# Fitting a helical minibinder to the integrase IntA

The site on prophage integrase IntA from Pseudomonas poses a problem of mixed chemistry. Its strands expose tryptophan, leucine and methionine, with positively charged arginines and lysines close by. A binder has to cover the greasy surface while leaving those charges with water or a suitable partner.

Target sequence: MPLLEFTARHARTIGKNYTLGDFDGLSLWVTKAGGKLWLFRYYWEGRQQRMSFGAYPDVSLKHARERRDEARELLAENINPCAHRKQARQEAEAEVKWGNFRSALGSTIY

Starting minibinder, 93 residues: MSSKERFEKYFDKVKKGIEKRIGKEAVPKLLKEAEEATLEFIEENGGKVSPDDLLWDFKKEVLASAYLEGKYNEYEDAIDEIFDELFKLLEKE

The predicted pose of the binder on its target:
């Protein structure tokens, strides 16, 4: 049975960690302390890999499923989703630094 | 090496990584409950867990602590990088 929005919203701690499964590697991890984290499990080069997609409710069930589907599309193209996200974060960071450099250089030139 | 001894080693590396990438003030907030929860995980599994499962469980607890502090988005990238380094070391063992 797929995870329901009602179930995700009303999941509470039971004094220990537990997991609520959705489909295709996505699950909601409910911690002893009451946190709710989106986790995605997949296989890469014969080993099980895992990554987080953020916390409920900041990341909704719909958005977590979208992230799962995007990761599965990358897997179908033989691209590691975790490495891809890391590369995307690095490129975004470099672009901000370059933009700041260019802006600073522009202000020192008439 | 026992799972507890391996966790002590990982804990020290993660603590130093948090100090470097986030700040010393975040250490008790991110690690106090995460340490307790991870030791409980080891004990519940008979004192023996794979190094991969140990690291993943510890990472989940640290991320959960960041969320409860209202800092998940602020700290997620640093936490990911800290644990990525440990997973890479594990792959080379």
């Amino acid at each position: 049975m797929p995870l329901l929005e009602f179930t995700a919203r009303h999941a509470r701690t039971i004094g220990k960690n537990y997991t609520l499964g959705d489909f295709d590697g996505l699950s909601l991890w409910v911690t002893k302390a009451g946190g709710k984290l989106w986790l995605f499990r997949y296989y890469w080069e014969g080993r099980q890999q895992r990554m987080s997609f953020g916390a409920y409710p900041d990341v909704s069930l719909k958005h977590a499923r979208e992230r799962r589907d995007e990761a599965r599309e990358l897997l179908a193209e033989n691209i590691n989703p975790c490495a891809h996200r890391k590369q995307a974060r690095q490129e975004a960071e470099a672009e901000v630094k370059w933009g700041n450099f260019r802006s600073a250089l522009g202000s020192t030139i008439y | 090496m026992s799972s507890k001894e391996r966790f002590e080693k990982y804990f020290d590396k993660v603590k130093k990584g948090i100090e470097k990438r986030i700040g010393k003030e975040a250490v008790p907030k991110l690690l106090k409950e995460a340490e307790e929860a991870t030791l409980e995980f080891i004990e519940e599994n008979g004192g023996k867990v794979s190094p991969d499962d140990l690291l993943w469980d510890f990472k989940k607890e640290v991320l959960a602590s960041a969320y409860l502090e209202g800092k998940y988005n602020e700290y997620e990238d640093a936490i990911d990088e800290i644990f990525d380094e440990l997973f890479k070391l594990l792959e080379k063992e």

Binder helix 3 lies across the target's strands, meeting Trp29, Leu39, Arg50 and Met51. Helix 4 reaches from target Leu37 to a helix bearing Arg85, Lys86 and Arg89, while helix 2 meets target Lys32 in a loop.

All the interfaces here are computer models, and every effect on binding is a prediction made by scoring them. Each round makes two substitutions in the parent, the best design so far, so an outcome belongs to the pair. The parent changes only when a variant ranks better.

## The edges of the sheet

Round 1 makes E40Q and Y72F. In the parent, binder Glu40 forms a salt bridge with target Lys32, and binder Tyr72 rests against target Leu37 and Gly54, hydrogen bonding to Ser52 and the Gly54 backbone. The variant ranks worse. It has no reliable modelled position on the target, but losing a charge and a bonding hydroxyl is a plausible cause.

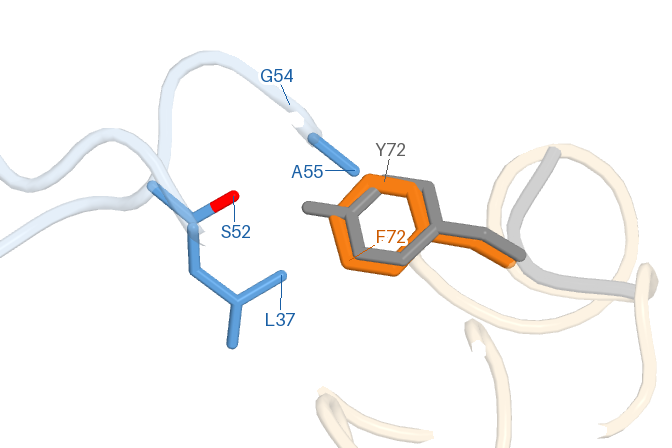
Y72F is shown near target Leu37, Ser52 and Gly54, with the old side chain gray, the new one orange and target residues blue. Dashes in these pictures mark polar contacts in a single prediction; the text follows the consensus of the predictions, so the two can differ.

Round 2 pairs L63H with K88Q. Binder Leu63 grazes target Leu37 and Ser52, while binder Lys88 sits near the like charge of target Lys86. By the score, the result is far inferior, and its placement is uncertain. Removing a repulsion should be harmless, so suspicion falls on the polar histidine replacing a leucine.

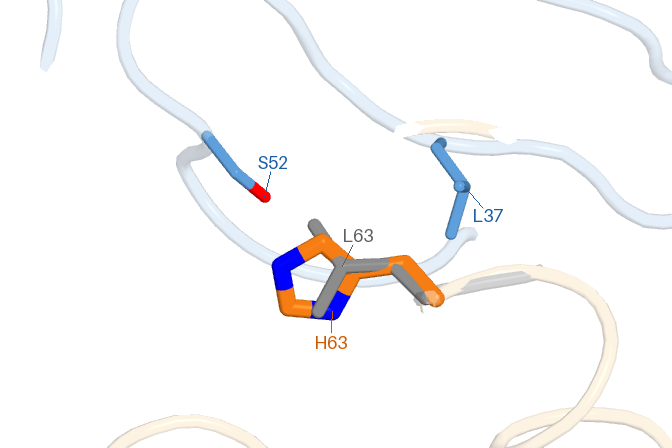
L63H is shown beside target Leu37 and Ser52.

In round 3, the substitutions are D53Q and E61H. Binder Asp53 pairs with target Arg50, and binder Glu61 hydrogen bonds to target Asn17 while lying against Trp29. This design ranks far worse. No convincing complex emerges, perhaps because helix 3 gives up two polar anchors at once.

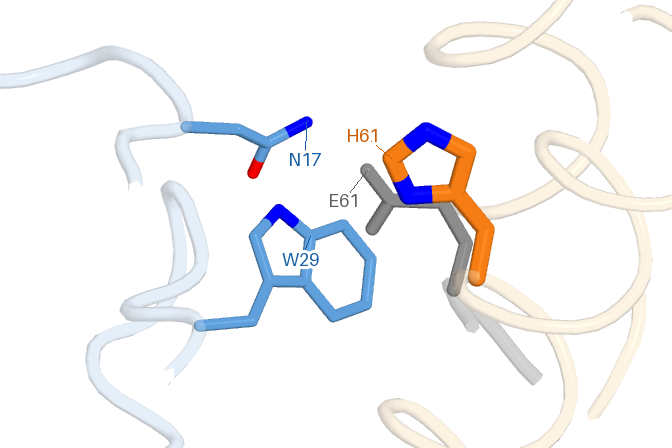
E61H is shown with target Asn17 and Trp29.

## The central strands and the basic helix

Round 4 introduces W56N and D77Q. Binder Trp56 covers target Leu39, Arg50 and Met51, and binder Asp77 lies against target Arg89 in a salt bridge. The pair is far inferior by the score, with no dependable pose. Asparagine probably covers too little of the sheet, and glutamine cannot supply the lost charge.

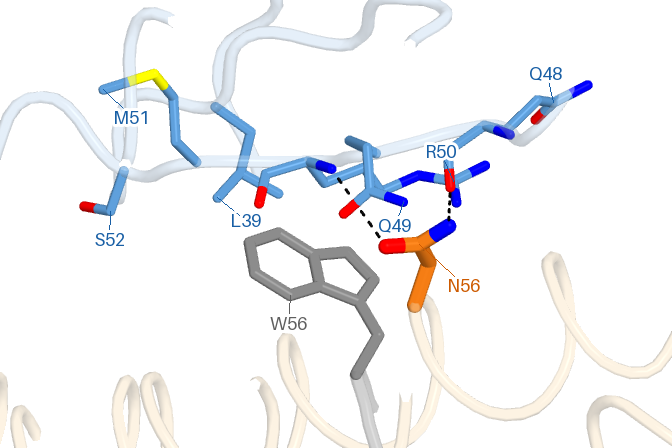
W56N is shown among target Leu39, Arg50 and Met51.

Round 5 tries W56F at the same patch, along with L68Q, where the binder's leucine only brushes target Ala33. The design ranks worse. Its geometry is unresolved, so the cost could come from the smaller ring, the polar glutamine or both.

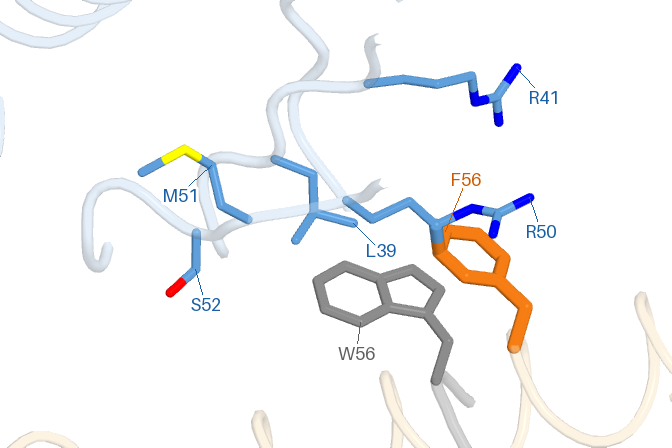
W56F is shown facing target Leu39, Arg50 and Met51.

Round 6 combines D57I and L68M. Both original binder residues make only glancing contact, Asp57 with target Asn17 and Leu68 with target Ala33. The variant ranks far worse and cannot be placed with confidence. Such light contacts do not explain so large a drop, although isoleucine may be a poor neighbor for the asparagine's amide.

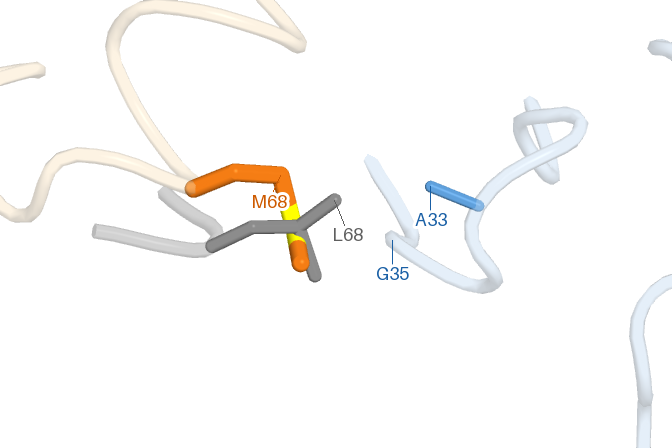
L68M is shown near target Ala33 and Gly35.

Round 7 changes helix 4 with E76R and D84L. Binder Glu76 and Asp84 form salt bridges with target Arg89 and Lys86, respectively. The score puts this design far below the parent. Although no trustworthy structure results, electrostatics suggests a reason: two acids disappear and a positive charge arrives opposite a basic helix.

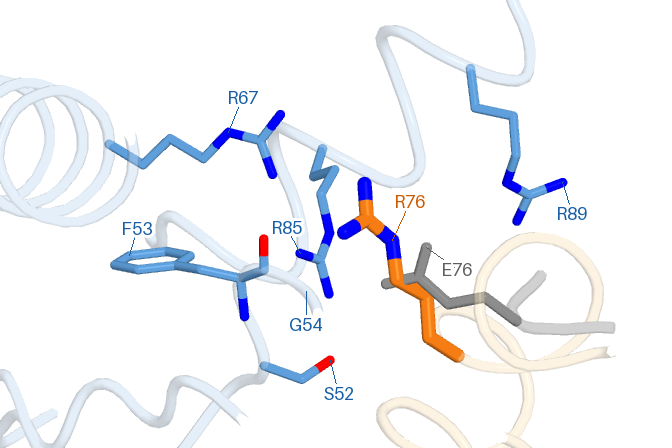
E76R is shown with target Ser52, Arg85 and Arg89.

Round 8 makes W56E and Y67M. Binder Trp56 sits on the patch around target Leu39, while binder Tyr67 contacts target Gly35 and Ala55 and hydrogen bonds to the backbone of target Tyr56. The result is far inferior by the score, and its binding mode is unclear. Putting a carboxylate against nonpolar side chains is likely to be costly.

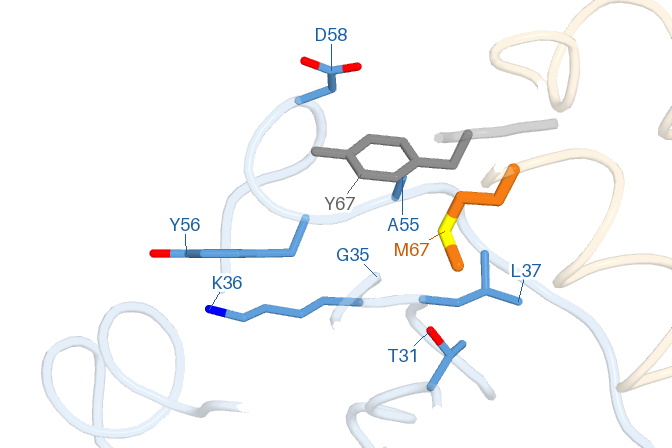
Y67M is shown beside target Gly35, Ala55 and Tyr56.

Round 9 repeats W56E, now with A64V, where the binder's alanine rests on target Thr31. This combination ranks worse, again without a credible pose. The shared glutamate is a natural suspect in both rounds, but it is never tested alone.

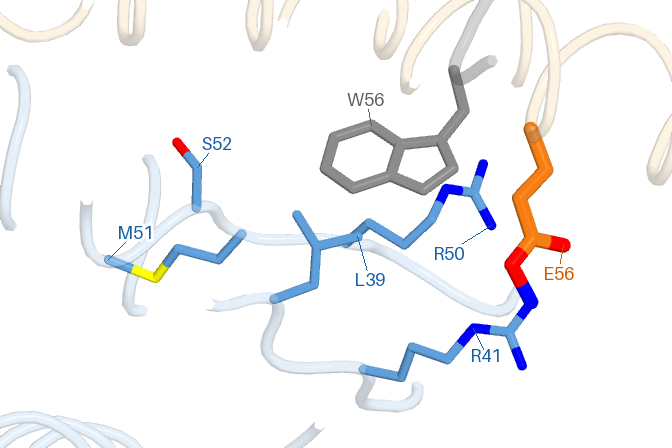
W56E is shown with target Leu39, Arg50 and Met51.

Round 10 brings K60T and A64I. Binder Lys60 stretches over target Trp29 and Leu39, a helical turn from the contact between binder Ala64 and target Thr31. The variant is inferior by the score, and modelling leaves its position open. Threonine may lack the reach to cover the sheet, and both new residues branch at the beta carbon, which helices tend to disfavor.

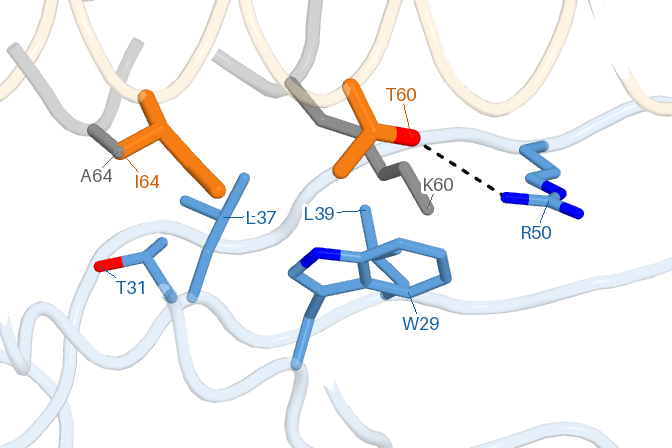
K60T and A64I are shown over target Trp29, Thr31 and Leu39.

Round 11 tests D57E and E81D. Binder Asp57 scarcely reaches target Asn17, and binder Glu81 has no consistent partner on the target. The design ranks better and becomes the parent. Glu57 now hydrogen bonds to target Asn17, probably thanks to its extra methylene. Asp81 forms a salt bridge with target Arg89, while binder Glu76 and Asp80 lose theirs, so that contact is an exchange of partners.

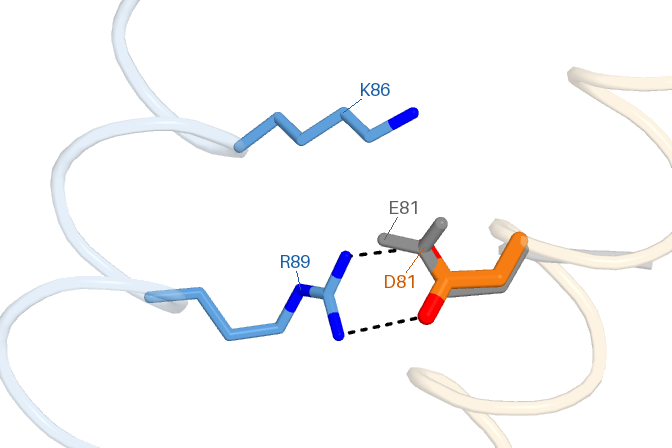
E81D is shown near target Lys86 and Arg89.

## The loops and the surface around target Leu37

Round 12 applies E40Q and Y72R. Binder Glu40 still pairs with target Lys32, and binder Tyr72 lies on target Leu37 and Gly54 with a hydrogen bond to Ser52. The variant ranks far worse.

Gln40 keeps a hydrogen bond to target Lys32, but Arg72 finds no stable contact and the binder shifts. Binder Asp53 loses target Arg50, and binder Trp56 leaves target Leu39 and Met51 while gaining Gln49. New contacts between binder Asn73 and target Arg89 apparently do not compensate. Together with round 1, this suggests that the tyrosine helps seat the binder, though both rounds also contain E40Q.

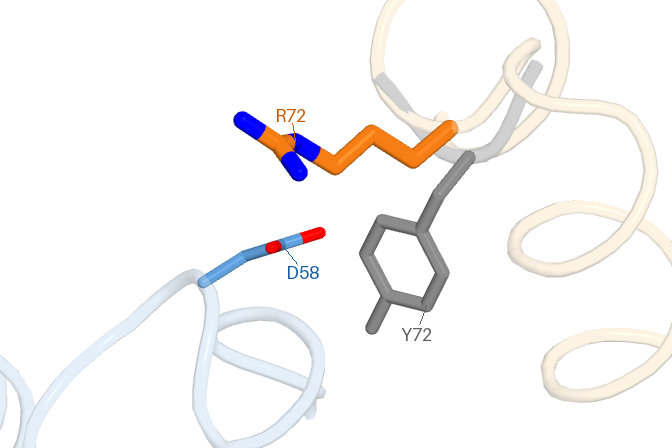
Y72R is shown near target Asp58, with the old binder laid onto the new pose.

Round 13 makes A64G and L86A. In this parent, binder Ala64 lightly touches target Trp29, Thr31 and Leu37, and binder Leu86 makes no lasting target contact. By the score, the design is inferior. The contacts at both positions are unchanged and offer no explanation; a more flexible helix or poorer packing within the binder might be responsible.

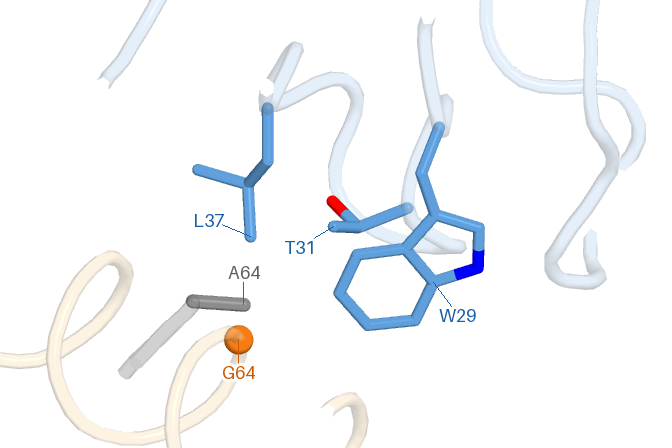
A64G is shown with target Trp29, Thr31 and Leu37.

Round 14 joins D52E to E57L. Binder Asp52 forms a salt bridge with target Arg50, and binder Glu57 bonds to target Asn17. This pair ranks far worse and yields no reliable complex. Leucine's side chain cannot hydrogen bond, which, like round 6, hints that position 57 should stay polar.

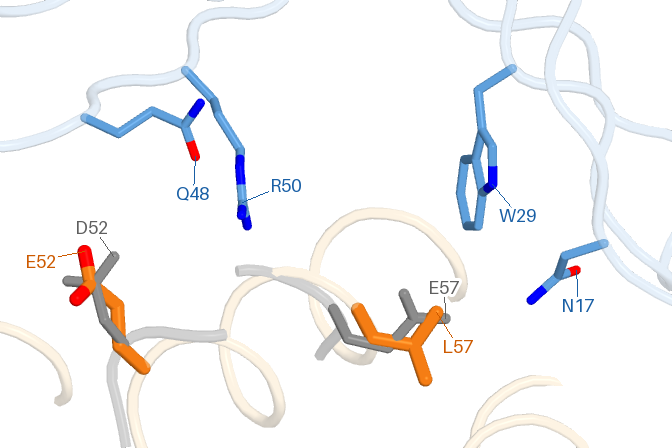
D52E and E57L are shown with target Asn17, Trp29 and Arg50.

In round 15, D53Y replaces a binder acid paired with target Arg50, and L63Q replaces a leucine that skims target Leu37 and Ser52. The outcome is far inferior by the score, with the orientation in doubt. As in rounds 2 and 3, the likely costs are polarity at position 63 and a lost charge at position 53.

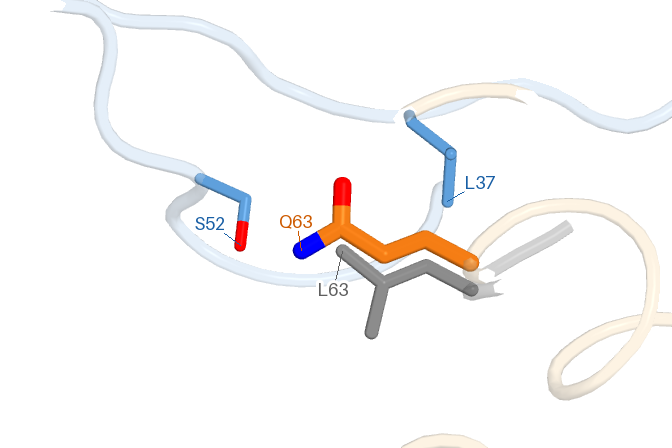
L63Q is shown beside target Leu37 and Ser52.

## Along binder helix 3

Round 16 introduces D53W and A64Y, changing the same partner of target Arg50 and the alanine near target Trp29, Thr31 and Leu37. The design ranks far worse. No clear pose is available, but the salt bridge cannot survive, and tyrosine may be too large where the helix approaches the sheet.

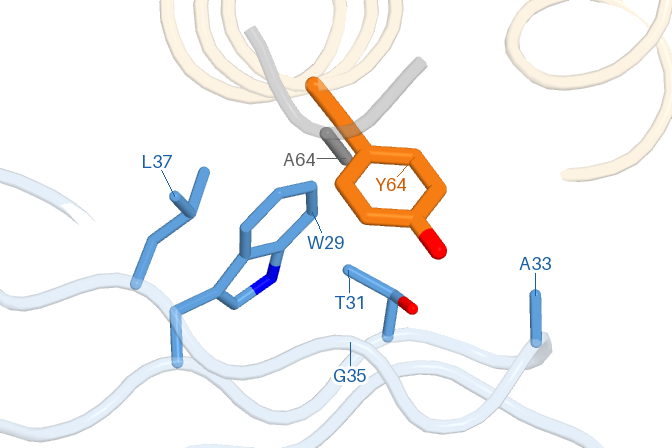
A64Y is shown among target Trp29, Thr31 and Leu37.

Round 17 combines W56Y and K60F. Binder Trp56 covers target Leu39, Arg50 and Met51, while binder Lys60 lies across target Trp29 and Leu39. The variant is far superior by the score, and both substitutions are carried forward.

Phe60 now contacts target Trp29, Leu39, Arg50 and Met51. Binder Tyr56 lies against target Gln49 and Arg50 and hydrogen bonds to the Arg50 backbone, and binder Ala64 settles onto target Leu37. The rings appear to divide the work, with phenylalanine taking over the hydrophobic patch and tyrosine serving its polar edge. Earlier replacements of Trp56 had no Phe60 to cover that patch, which may explain the contrast.

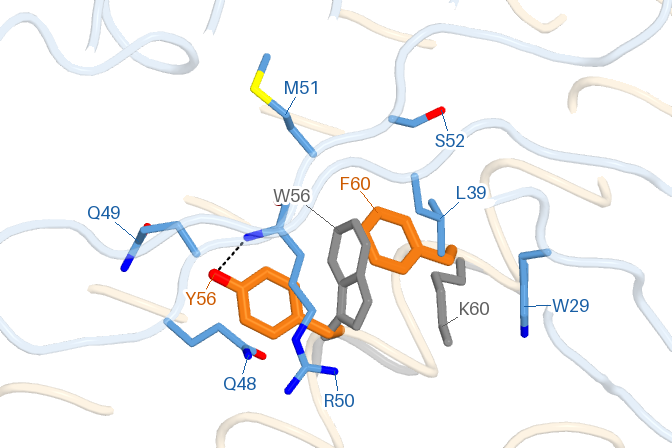
K60F and W56Y are shown against target Trp29, Leu39, Gln49, Arg50 and Met51.

Round 18 makes Y67A and K88E. Binder Tyr67 now rests only on target Ala55, and binder Lys88 has no regular target contact. The design ranks better and takes over as parent. Ala67 just grazes target Leu37 and Ala55, and Glu88 finds no steady partner, but binder Glu57 gains packing against target Trp29, as does binder Leu68 against target Gly35. The smaller side chain may let the helix settle, and the added negative charge may suit the basic surface from a distance.

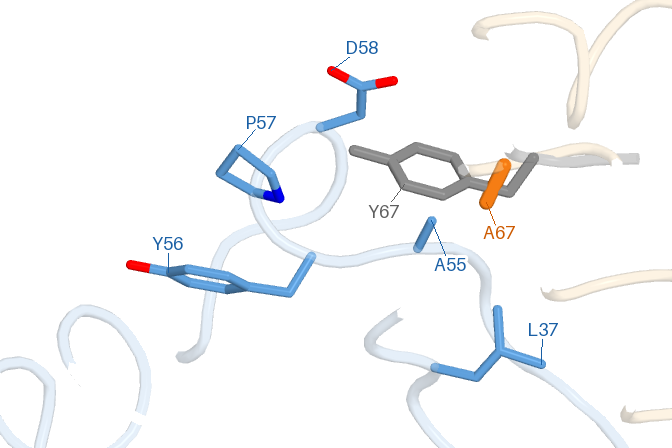
Y67A is shown near target Leu37, Ala55 and Tyr56.

Round 19 tries D52A and E91D. Binder Asp52 pairs with target Arg47 in this parent, while binder Glu91 makes no persistent contact. The two designs rank about the same, so the parent stays. Ala52 loses the salt bridge and Asp91 forms one with the same arginine, suggesting that one acid stands in for the other.

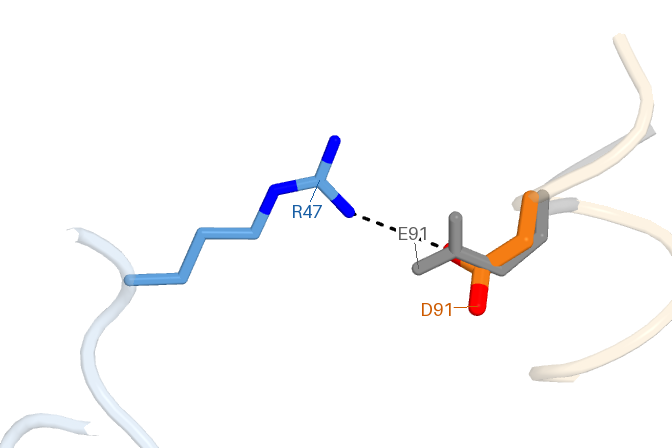
E91D is shown with target Arg47.

## The whole interface

The best design comes from round 18 and carries W56Y, D57E, K60F, Y67A, E81D and K88E. It ranks far better than the start, and its interface is predicted with confidence.

Final sequence: MSSKERFEKYFDKVKKGIEKRIGKEAVPKLLKEAEEATLEFIEENGGKVSPDDLLYEFKFEVLASAALEGKYNEYEDAIDDIFDELFELLEKE

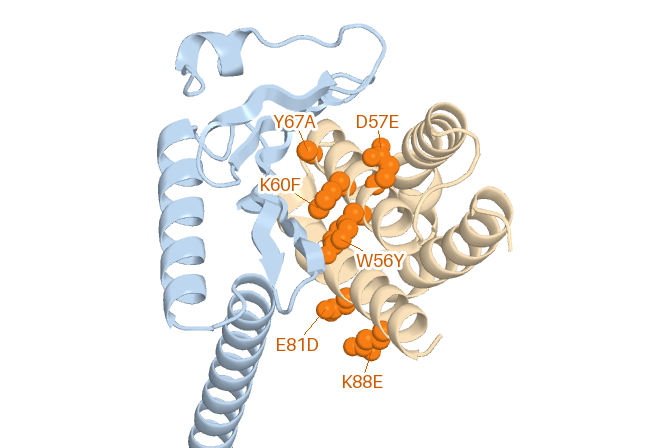
The final complex is shown with the target pale blue, the binder pale orange and the side chains that differ from the start as orange spheres.

Some contacts come and go. In the final model, binder Asp80 again pairs with target Arg89, while the Asp81 salt bridge and the hydrogen bond from binder Tyr56 no longer appear, so neither should be treated as essential.

The predictions favor an aromatic center, with binder Phe60 over target Trp29, Leu39 and Met51, binder Tyr56 against target Gln49 and Arg50, and binder Tyr72 offering its ring to target Leu37 and its hydroxyl to Ser52. Around that center they favor acids. Binder Glu57 and Glu61 reach target Asn17, and binder Glu40, Asp53 and Asp84 pair with target Lys32, Arg50 and Lys86, respectively. Binder Asp77 and Asp80 share target Arg89, while the acid that meets target Arg47 can apparently come from binder position 52 or 91.

With the caution that every substitution is tested in a pair, the predictions also favor alanine at binder positions 64 and 67 and keeping leucine at 63 and 68. They argue against bulk or glycine at 64, nonpolar residues at 57, nonaromatic residues at 56, giving up Asp53 or Tyr72, and stripping acids from the face that meets the target's basic helix.